Target, a bacterial peptidase M23 domain-containing protein: MNYQTKTNLILPFKGTLVVSNGGRTPETNSHNRPADKGPQNQIYAYDFRMDNSGNEKELKDYGVYGIGVIAPGDGIITQVVNGSFDCEAGESDRSVGVGNMVVIDHQNGEYSVICHFKYQSIVVKLGDRVKQGDLLGLCGNTGNTSQPHIHYNLQDDGRGYRAKALPAQFRKILVNEQLKENYEPVRFQWVANL

Starting minibinder, 86 residues: QGPVQHGDDYIVNLVPVDDPDKIMLSVSDGEGDTLMLILDKNDPKEKKVIEAVERLMKDGEPVDVEVDWENNEEFLKKLVEKGEEV

Modelled complex:
């Protein structure tokens, strides 16, 4: 599929994280599931995390827990969920779906969906105008998640009814310390904004 | 009130969002993925879906509903049909 991201996108965080899921194939992205096996409106979604030792016992042992989550592009906040408590390390709560989350309407037919925010950490409200780089909240462990991480998805609709997953091309980012333009990272790449 | 289960270990639930006129329908699997649909309480068709899921949640029995991952509208119609059977 040839798709050109319309929004001038940056990564939704500061510092360097690793892509644990990302790309257009099942080999690089567990969200990229066959049409009869899972949701089709997030098949190009990204998971970003830090490198884990495997001995984490508490949420604060995860390096990504509590880091700032920033607006990847300009837009309007059209949805916020902020009432979910963080699960204990290694626990998940499927009953609250994506957990705490923010949707940004980029006002160009593209919507950013960011999930798993820490309880009480979201600092934006429904209807707020945000600029690229504005703080949205903190990475948490809320909802249907196995461990702290940032979940990012680009869609062509903010409500999900007929939303298509869109490949997210980041305008200018570092990938394994090399500058890439209009780039779609894949699993195991280390990524940062400039 | 418990979540509604599909026979393949899916959990269907209604989750509040900050917009008072909306609610999130979530379909969560055991592999960390969630289908998120934001429903409008003021849309008559979407209100029927909300009411059907509320009935299924109150009933509490597992429901054999085929999930149509490519056609969310057909999935929602099936949920309404099942909710009307309760």
């Amino acid at each position: 599929m040839n798709y050109q991201t319309k929004t001038n996108l940056i990564l939704p965080f500061k510092g360097t994280l690793v892509v644990s899921n990302g790309g257009r194939t099942p080999e690089t992205n567990s969200h990229n599931r066959p049409a009869d096996k899972g949701p089709q409106n997030q098949i190009y979604a990204y998971d970003f995390r830090m490198d884990n030792s495997g001995n984490e016992k508490e949420l604060k042992d995860y390096g990504v827990y509590g880091i700032g989550v920033i607006a990847p592009g300009d837009g309007i906040i059209t949805q916020v969920v902020n009432g979910s408590f963080d699960c204990e390390a290694g626990e998940s709560d499927r009953s609250v779906g994506v957990g705490n989350m923010v949707v940004i309407d980029h006002q160009n037919g593209e919507y950013s969906v960011i999930c798993h925010f820490k309880y009480q950490s979201i600092v934006v409200k429904l209807g707020d105008r945000v600029k690229q780089g504005d703080l949205l909240g903190l990475c948490g462990n809320t909802g249907n998640t196995s461990q702290p991480h940032i979940h990012y998805n680009l869609q062509d609709d903010g409500r999900g009814y007929r939303a298509k997953a869109l490949p997210a091309q980041f305008r200018k980012i570092l990938v394994n310390e090399q500058l890439k333009e209009n780039y779609e990272p894949v699993r195991f790449q280390w990524v940062a904004n400039l | 009130q418990g979540p509604v289960q599909h026979g393949d270990d899916y959990i269907v639930n209604l989750v509040p969002v900050d917009d008072p006129d909306k609610i999130m329908l979530s379909v969560s699997d055991g592999e960390g993925d969630t289908l998120m649909l934001i429903l409008d309480k003021n849309d008559p068709k979407e209100k029927k879906v909300i009411e059907a899921v509320e009935r299924l949640m109150k009933d509490g029995e597992p429901v054999d509903v085929e999930v149509d991952w490519e056609n969310n509208e057909e999935f929602l119609k099936k949920l309404v049909e099942k909710g009307e059977e309760v």

The site was mostly loops. Target R94 to V98 and N144 met the binder's sheet, target R33 to P39 met binder D33, L35 and W69, and target R159 to R162 met strand 4 and both helices. A binder loop also reached the target strand at V80 and V81.

All structures here were predicted, and the binding outcomes were computed from them rather than measured. Edits always refer to the binder, and each candidate was compared with its parent, the best design up to that point.

## Candidate 1: L37V

For the L37V variant, predicted binding stayed about the same. On strand 4, leucine had rested against target G160, while valine touched neighboring Y161. Binder I38 lost a backbone hydrogen bond to target R159, but binder N72 gained packing against Y161, so the changes may have balanced out. The parent was kept.

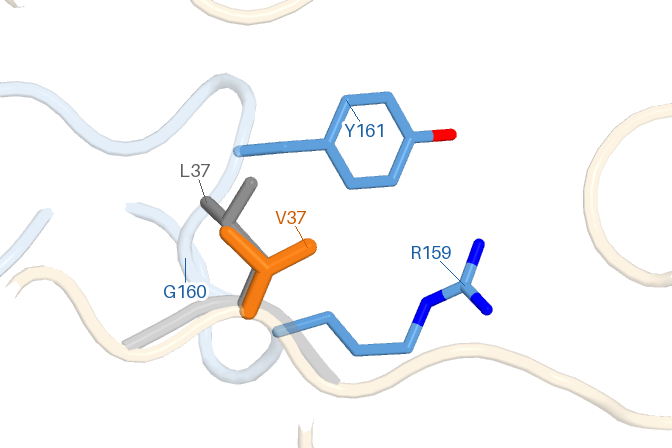
L37V beside target R159, G160 and Y161, with the old side chain gray, the new one orange and target residues blue. Only one of the repeated predictions is pictured each time, with dashes for its possible hydrogen bonds; only those that persist from model to model count as bonds in the text.

## Candidate 2: D18N

With D18N, the binder was predicted to hold the target about as firmly. This loop residue bonded to target V80 backbone to backbone, which asparagine did too, so its charge seemed dispensable. Binder E31 lost its salt bridge to target R33 at no evident cost. The edit was not retained.

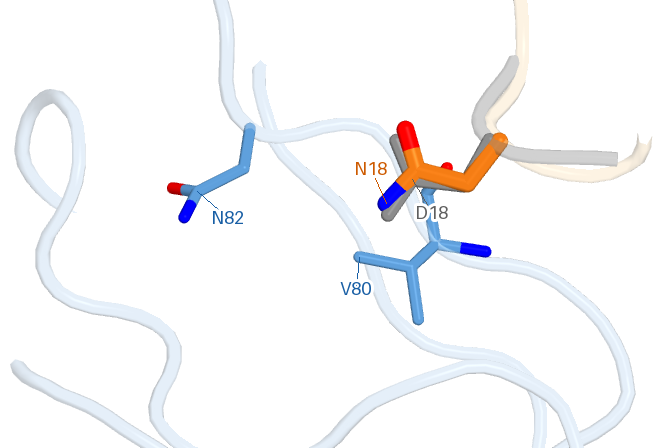
D18N near target V80 and N82.

## Candidate 3: D9R+E46D

D9R+E46D hurt predicted binding. On strand 2, arginine replaced a salt bridge to target R94 with a like charge that only grazed it. On helix 1, aspartate lost the bridge to target R159, perhaps for lack of reach. Contacts with target V80 also went. Either edit could have been responsible, and both were dropped.

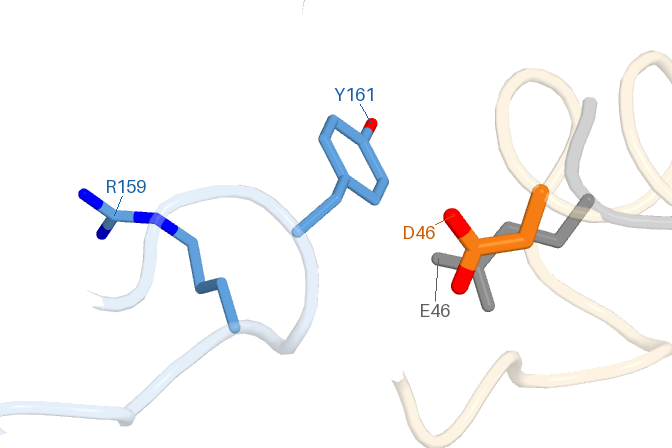
E46D with target R159 and Y161.

## Candidate 4: D18E+T34S

With D18E+T34S, the modelled interaction benefited. E18 kept the backbone bond to target V80. On strand 4, serine preserved threonine's hydrogen bond to target N144 and contact with G97, but no longer lay against V98. These contacts did not explain the gain, and neither edit was tested alone. This became the parent.

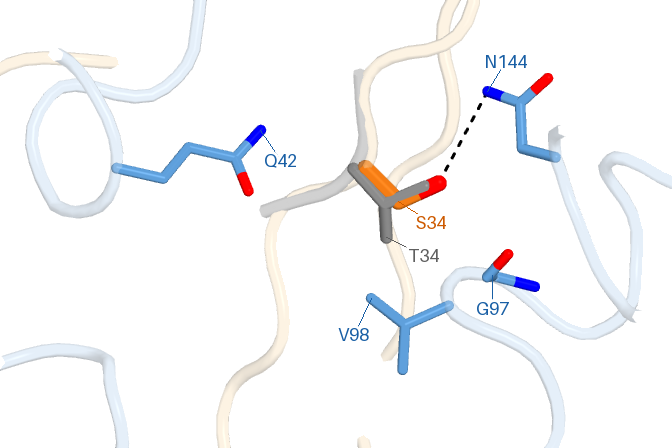
T34S among target Q42, G97, V98 and N144.

## Candidate 5: I38V+W69F

For I38V+W69F, predicted binding deteriorated sharply. Valine on strand 4 still touched target Q79 and R159, but lost a backbone hydrogen bond to R159. In the loop before helix 2, phenylalanine kept target G38 and P39 and gained A35, but gave up D36 and K37. Binder S34 also lost its bond to target N144. Shrinking both side chains may have loosened the fit, and the parent stayed.

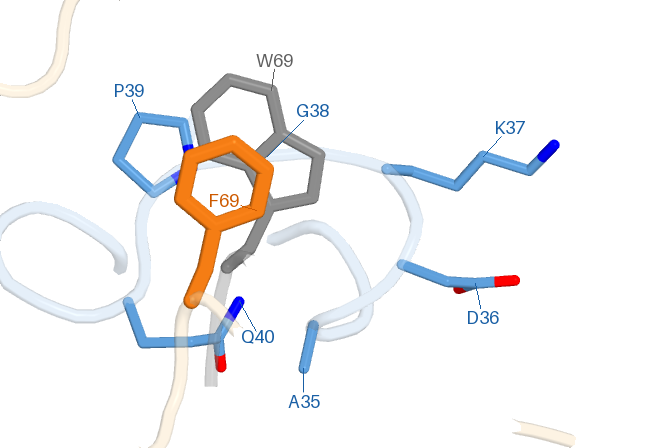
W69F along the target loop from A35 to Q40.

## Candidate 6: D33G+I38L

With D33G+I38L, the binder was expected to hold the target far less firmly. D33 on strand 4 had formed a salt bridge with target R33, hydrogen-bonded to H31 and Q42, and leaned on P39. Glycine kept only the backbone bond to N144. Leucine at 38, like valine, lost a backbone bond to target R159. Removing the carboxylate looked costly, though its share could not be isolated. Both edits were discarded.

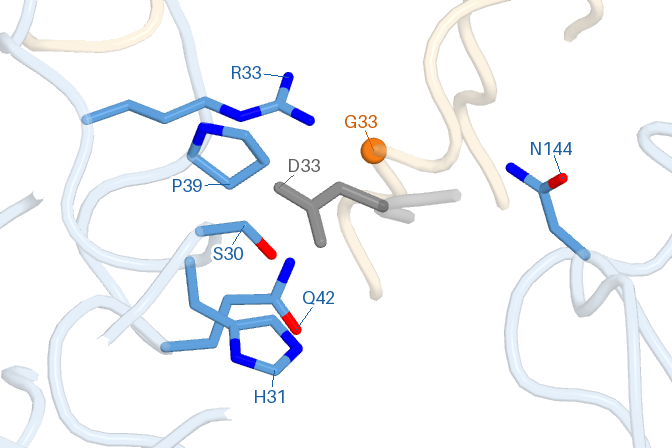
D33G surrounded by target S30, H31, R33, P39, Q42 and N144.

## Candidate 7: L35E

L35E hurt computed binding. Glutamate on strand 4 still touched target P39 and added a hydrogen bond to N41, but binder D33 lost its bond to target Q42 and binder W69 lost target D36. The new bond probably did not repay the cost of pulling a charge out of water beside a proline ring. Leucine stayed.

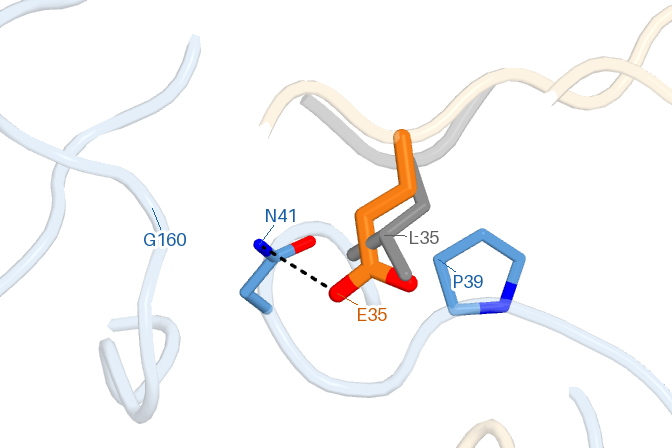
L35E near target P39, N41 and G160.

## Candidate 8: E18F+G32L

With E18F+G32L, the predicted interaction suffered badly, and the binder could not be placed reliably. In the parent, E18 had bonded to target V80 and G32 had just brushed target N144. Bulky side chains might have crowded these loops, or the turn might have needed glycine, but there were no trustworthy new contacts to check. Neither edit was kept.

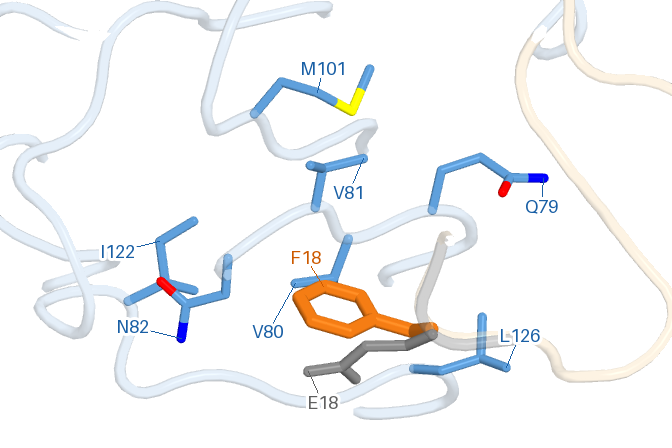
E18F laid onto the parent's pose, with target Q79, V80, V81, N82, M101, I122 and L126.

## Candidate 9: K22E+L35K

For K22E+L35K, predicted binding fell steeply, leaving no dependable bound arrangement. K22 on strand 3 had only skimmed target R159, whereas L35 had sat against target P39. A charge at 35 being unwelcome would fit L35E as well, although K22E could not be cleared. The parent was unchanged.

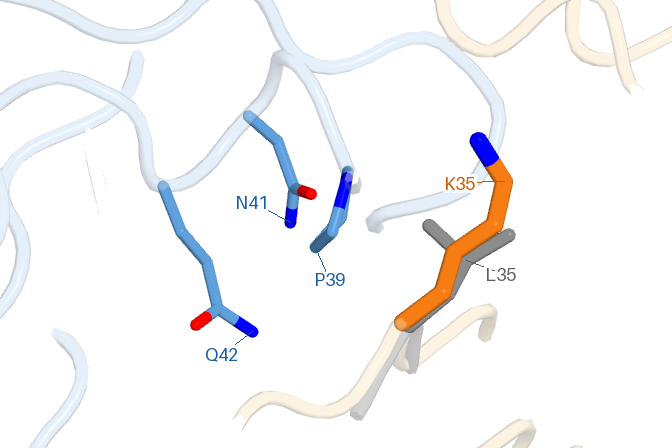
L35K with target P39, N41 and Q42.

## Candidate 10: E18D+W69F

With E18D+W69F, the modelled binder held the target less firmly. Aspartate, the original residue at 18, kept the contacts with target V80. Phenylalanine only grazed target D36, where tryptophan had covered D36 to P39. The smaller ring was the likelier cause, but the reversion might also have undone some of the earlier gain. Both were dropped.

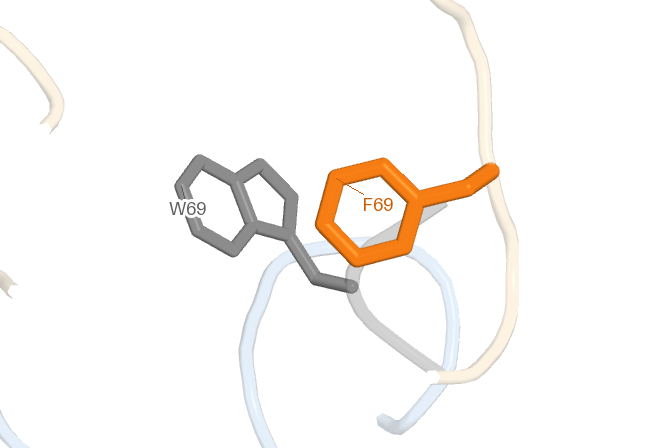
W69F with the parent laid onto the new pose, and no target residue close enough to draw.

## Candidate 11: I38S

I38S hurt predicted binding severely, and no convincing complex emerged. Isoleucine had nestled against target Q79 and R159 while its backbone paired with R159. Serine offers the same backbone groups, so the hydrophobic side chain was probably needed to seat this part of strand 4. Isoleucine stayed.

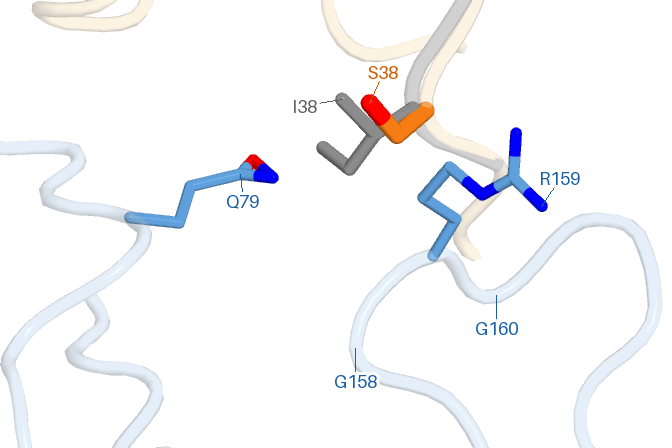
I38S beside target Q79, G158, R159 and G160.

## Candidate 12: G30N+L37M

With G30N+L37M, the computed interaction benefited. Asparagine in the loop lay against target R94, which glycine had hardly reached. Methionine touched target Y161, as leucine had in this parent, and binder M36 picked up target V113. The added packing may have outweighed binder K45 coming near the like charge of target R162. The pair became the parent, with the credit undivided.

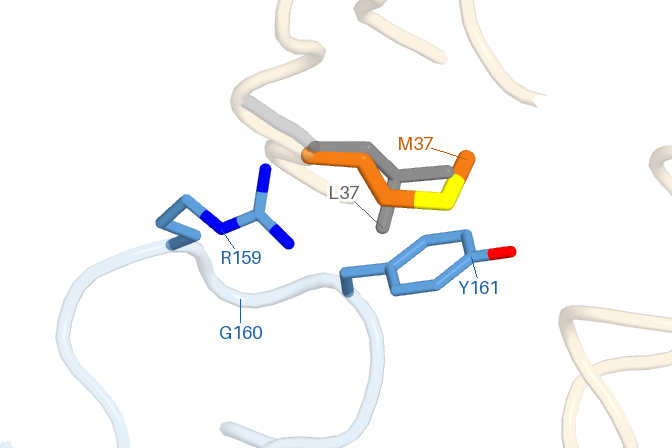
L37M next to target R159, G160 and Y161.

## Candidate 13: E46N+L76I

For E46N+L76I, predicted binding deteriorated. Neutral asparagine lost the salt bridge to target R159, and isoleucine on helix 2 lost leucine's contact with target Y161. Binder I38 also shed a backbone bond to R159, and binder L39 came off Y161. The helices seemed to help secure this target loop, and the parent was kept.

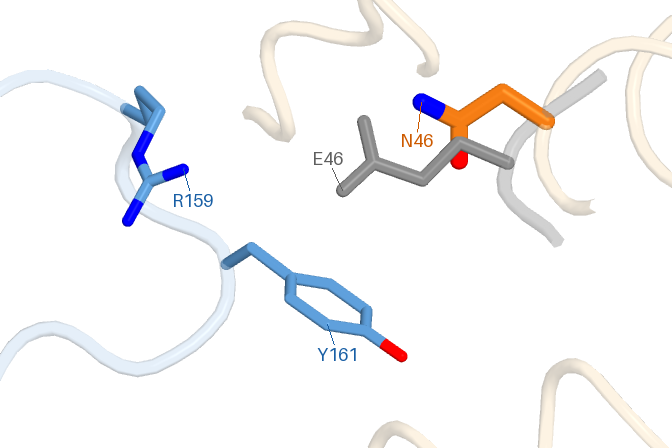
E46N near target R159 and Y161.

## Candidate 14: L35Y+E46H

With L35Y+E46H, the binder was predicted to grip less firmly. Tyrosine kept target P39 and reached Q42, while histidine touched target Y161 in place of bridging to R159. Despite gains elsewhere, binder D29 and D33 lost their backbone bonds to target N144. The missing charge, a shift caused by the larger ring, or both could have mattered. Neither edit went forward.

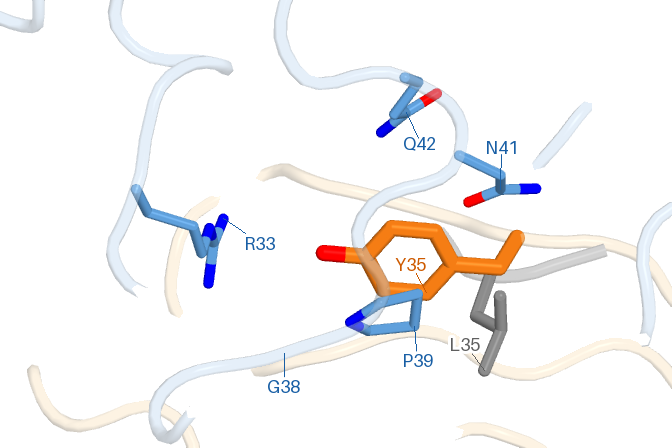
L35Y among target R33, G38, P39, N41 and Q42.

## Candidate 15: N13M+D29T

N13M+D29T hurt modelled binding. Methionine on strand 2 still touched target S95 but lost asparagine's hydrogen bond to its backbone. Threonine on strand 3 kept the backbone bond to target N144 but lost the salt bridge to R33. Each edit removed a polar interaction that was plausibly useful, and both were dropped.

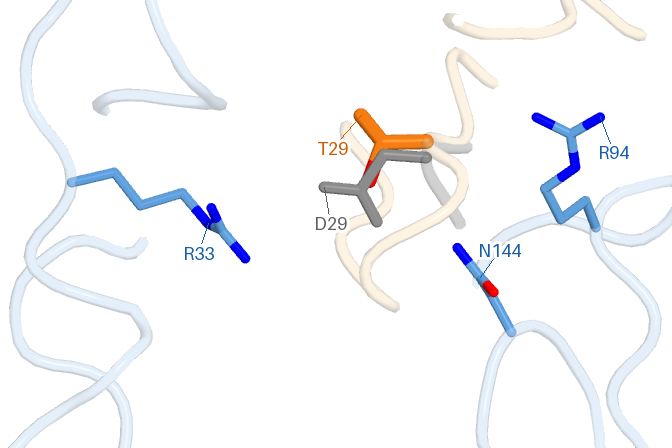
D29T with target R33, R94 and N144.

## Candidate 16: N13T+S26Y

With N13T+S26Y, the predicted interaction suffered. Threonine preserved the bond to target S95. On strand 3, tyrosine replaced a glancing contact with packing against target G97, V98 and N144, plus a hydrogen bond to N144. However, binder D29 lost both its salt bridge to target R33 and its bond to N144, suggesting that the ring displaced better interactions. The parent stayed.

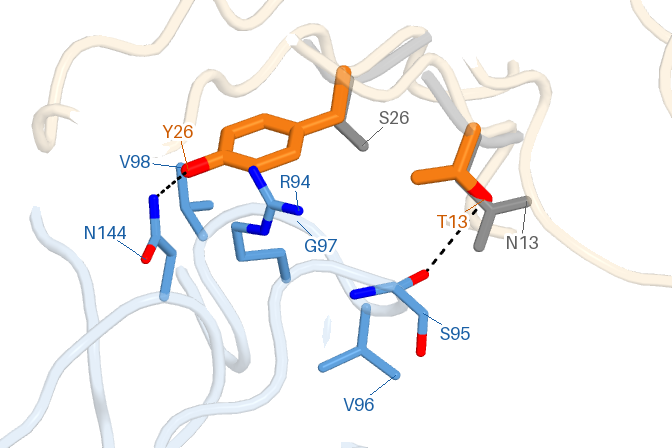
N13T+S26Y along target R94 to V98 and N144.

## Candidate 17: M36P

For M36P, predicted binding improved. Methionine had touched target M101 and V113, whereas proline sat against V98 and M101. Binder I11 and M24 gained packing and K45 moved away from target R162, although the links from binder E31 to target R33 and binder D33 to target Q42 were lost. Proline often disrupts strands, but here its compact ring may have suited the hydrophobic patch and steadied the backbone. The edit was kept.

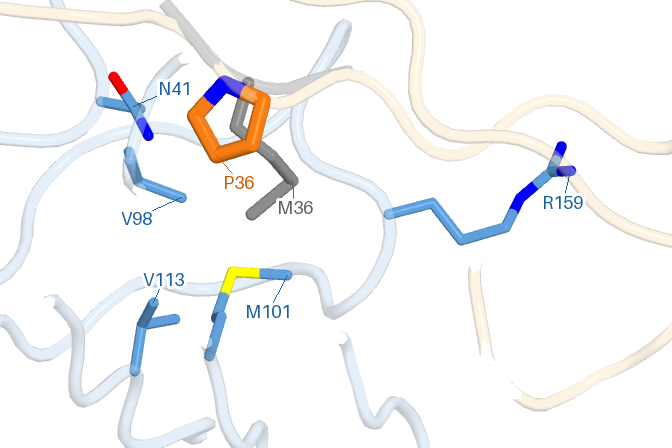
M36P among target N41, V98, M101, V113 and R159.

## The final design

The best design carried D18E+G30N+T34S+M36P+L37M. It was predicted to bind far better than the start, with a confidently modelled interface.

Final sequence: QGPVQHGDDYIVNLVPVEDPDKIMLSVSDNEGDSLPMILDKNDPKEKKVIEAVERLMKDGEPVDVEVDWENNEEFLKKLVEKGEEV

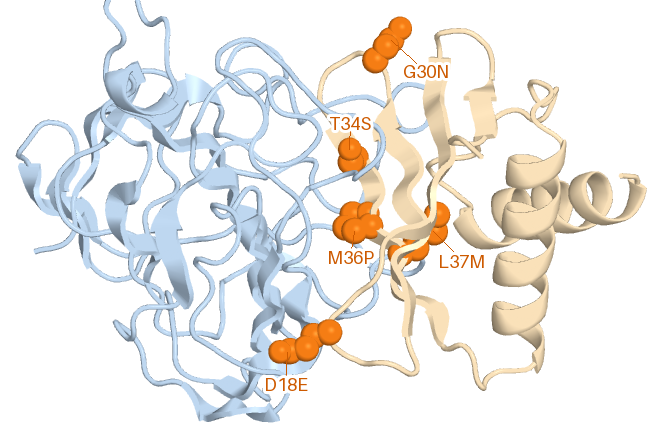
The final complex, with the target pale blue, the binder pale orange and side chains that differ from the start as orange spheres.

## What this target wanted

The predictions favored nonpolar side chains along strand 4: leucine at 35 against target P39, proline at 36 against V98 and M101, and isoleucine at 38 against Q79 and R159. Single edits supported each of these. Position 37 accepted leucine, valine or methionine, and position 18, bonding through its backbone, accepted aspartate, asparagine or glutamate.

On the less direct evidence of paired edits, they favored acids facing the target's arginines, with binder D29 and D33 at R33 and binder E46 at R159. They also favored tryptophan at 69 over the target's K37 to P39 loop, a small hydroxyl side chain at 34 beside target N144, and asparagine at 30 against target R94.

The changes to avoid, by these predictions, were a charge at 35, a small polar residue at 38, loss of those salt bridges, and possibly bulky hydrophobic residues at 18, 26 or 32.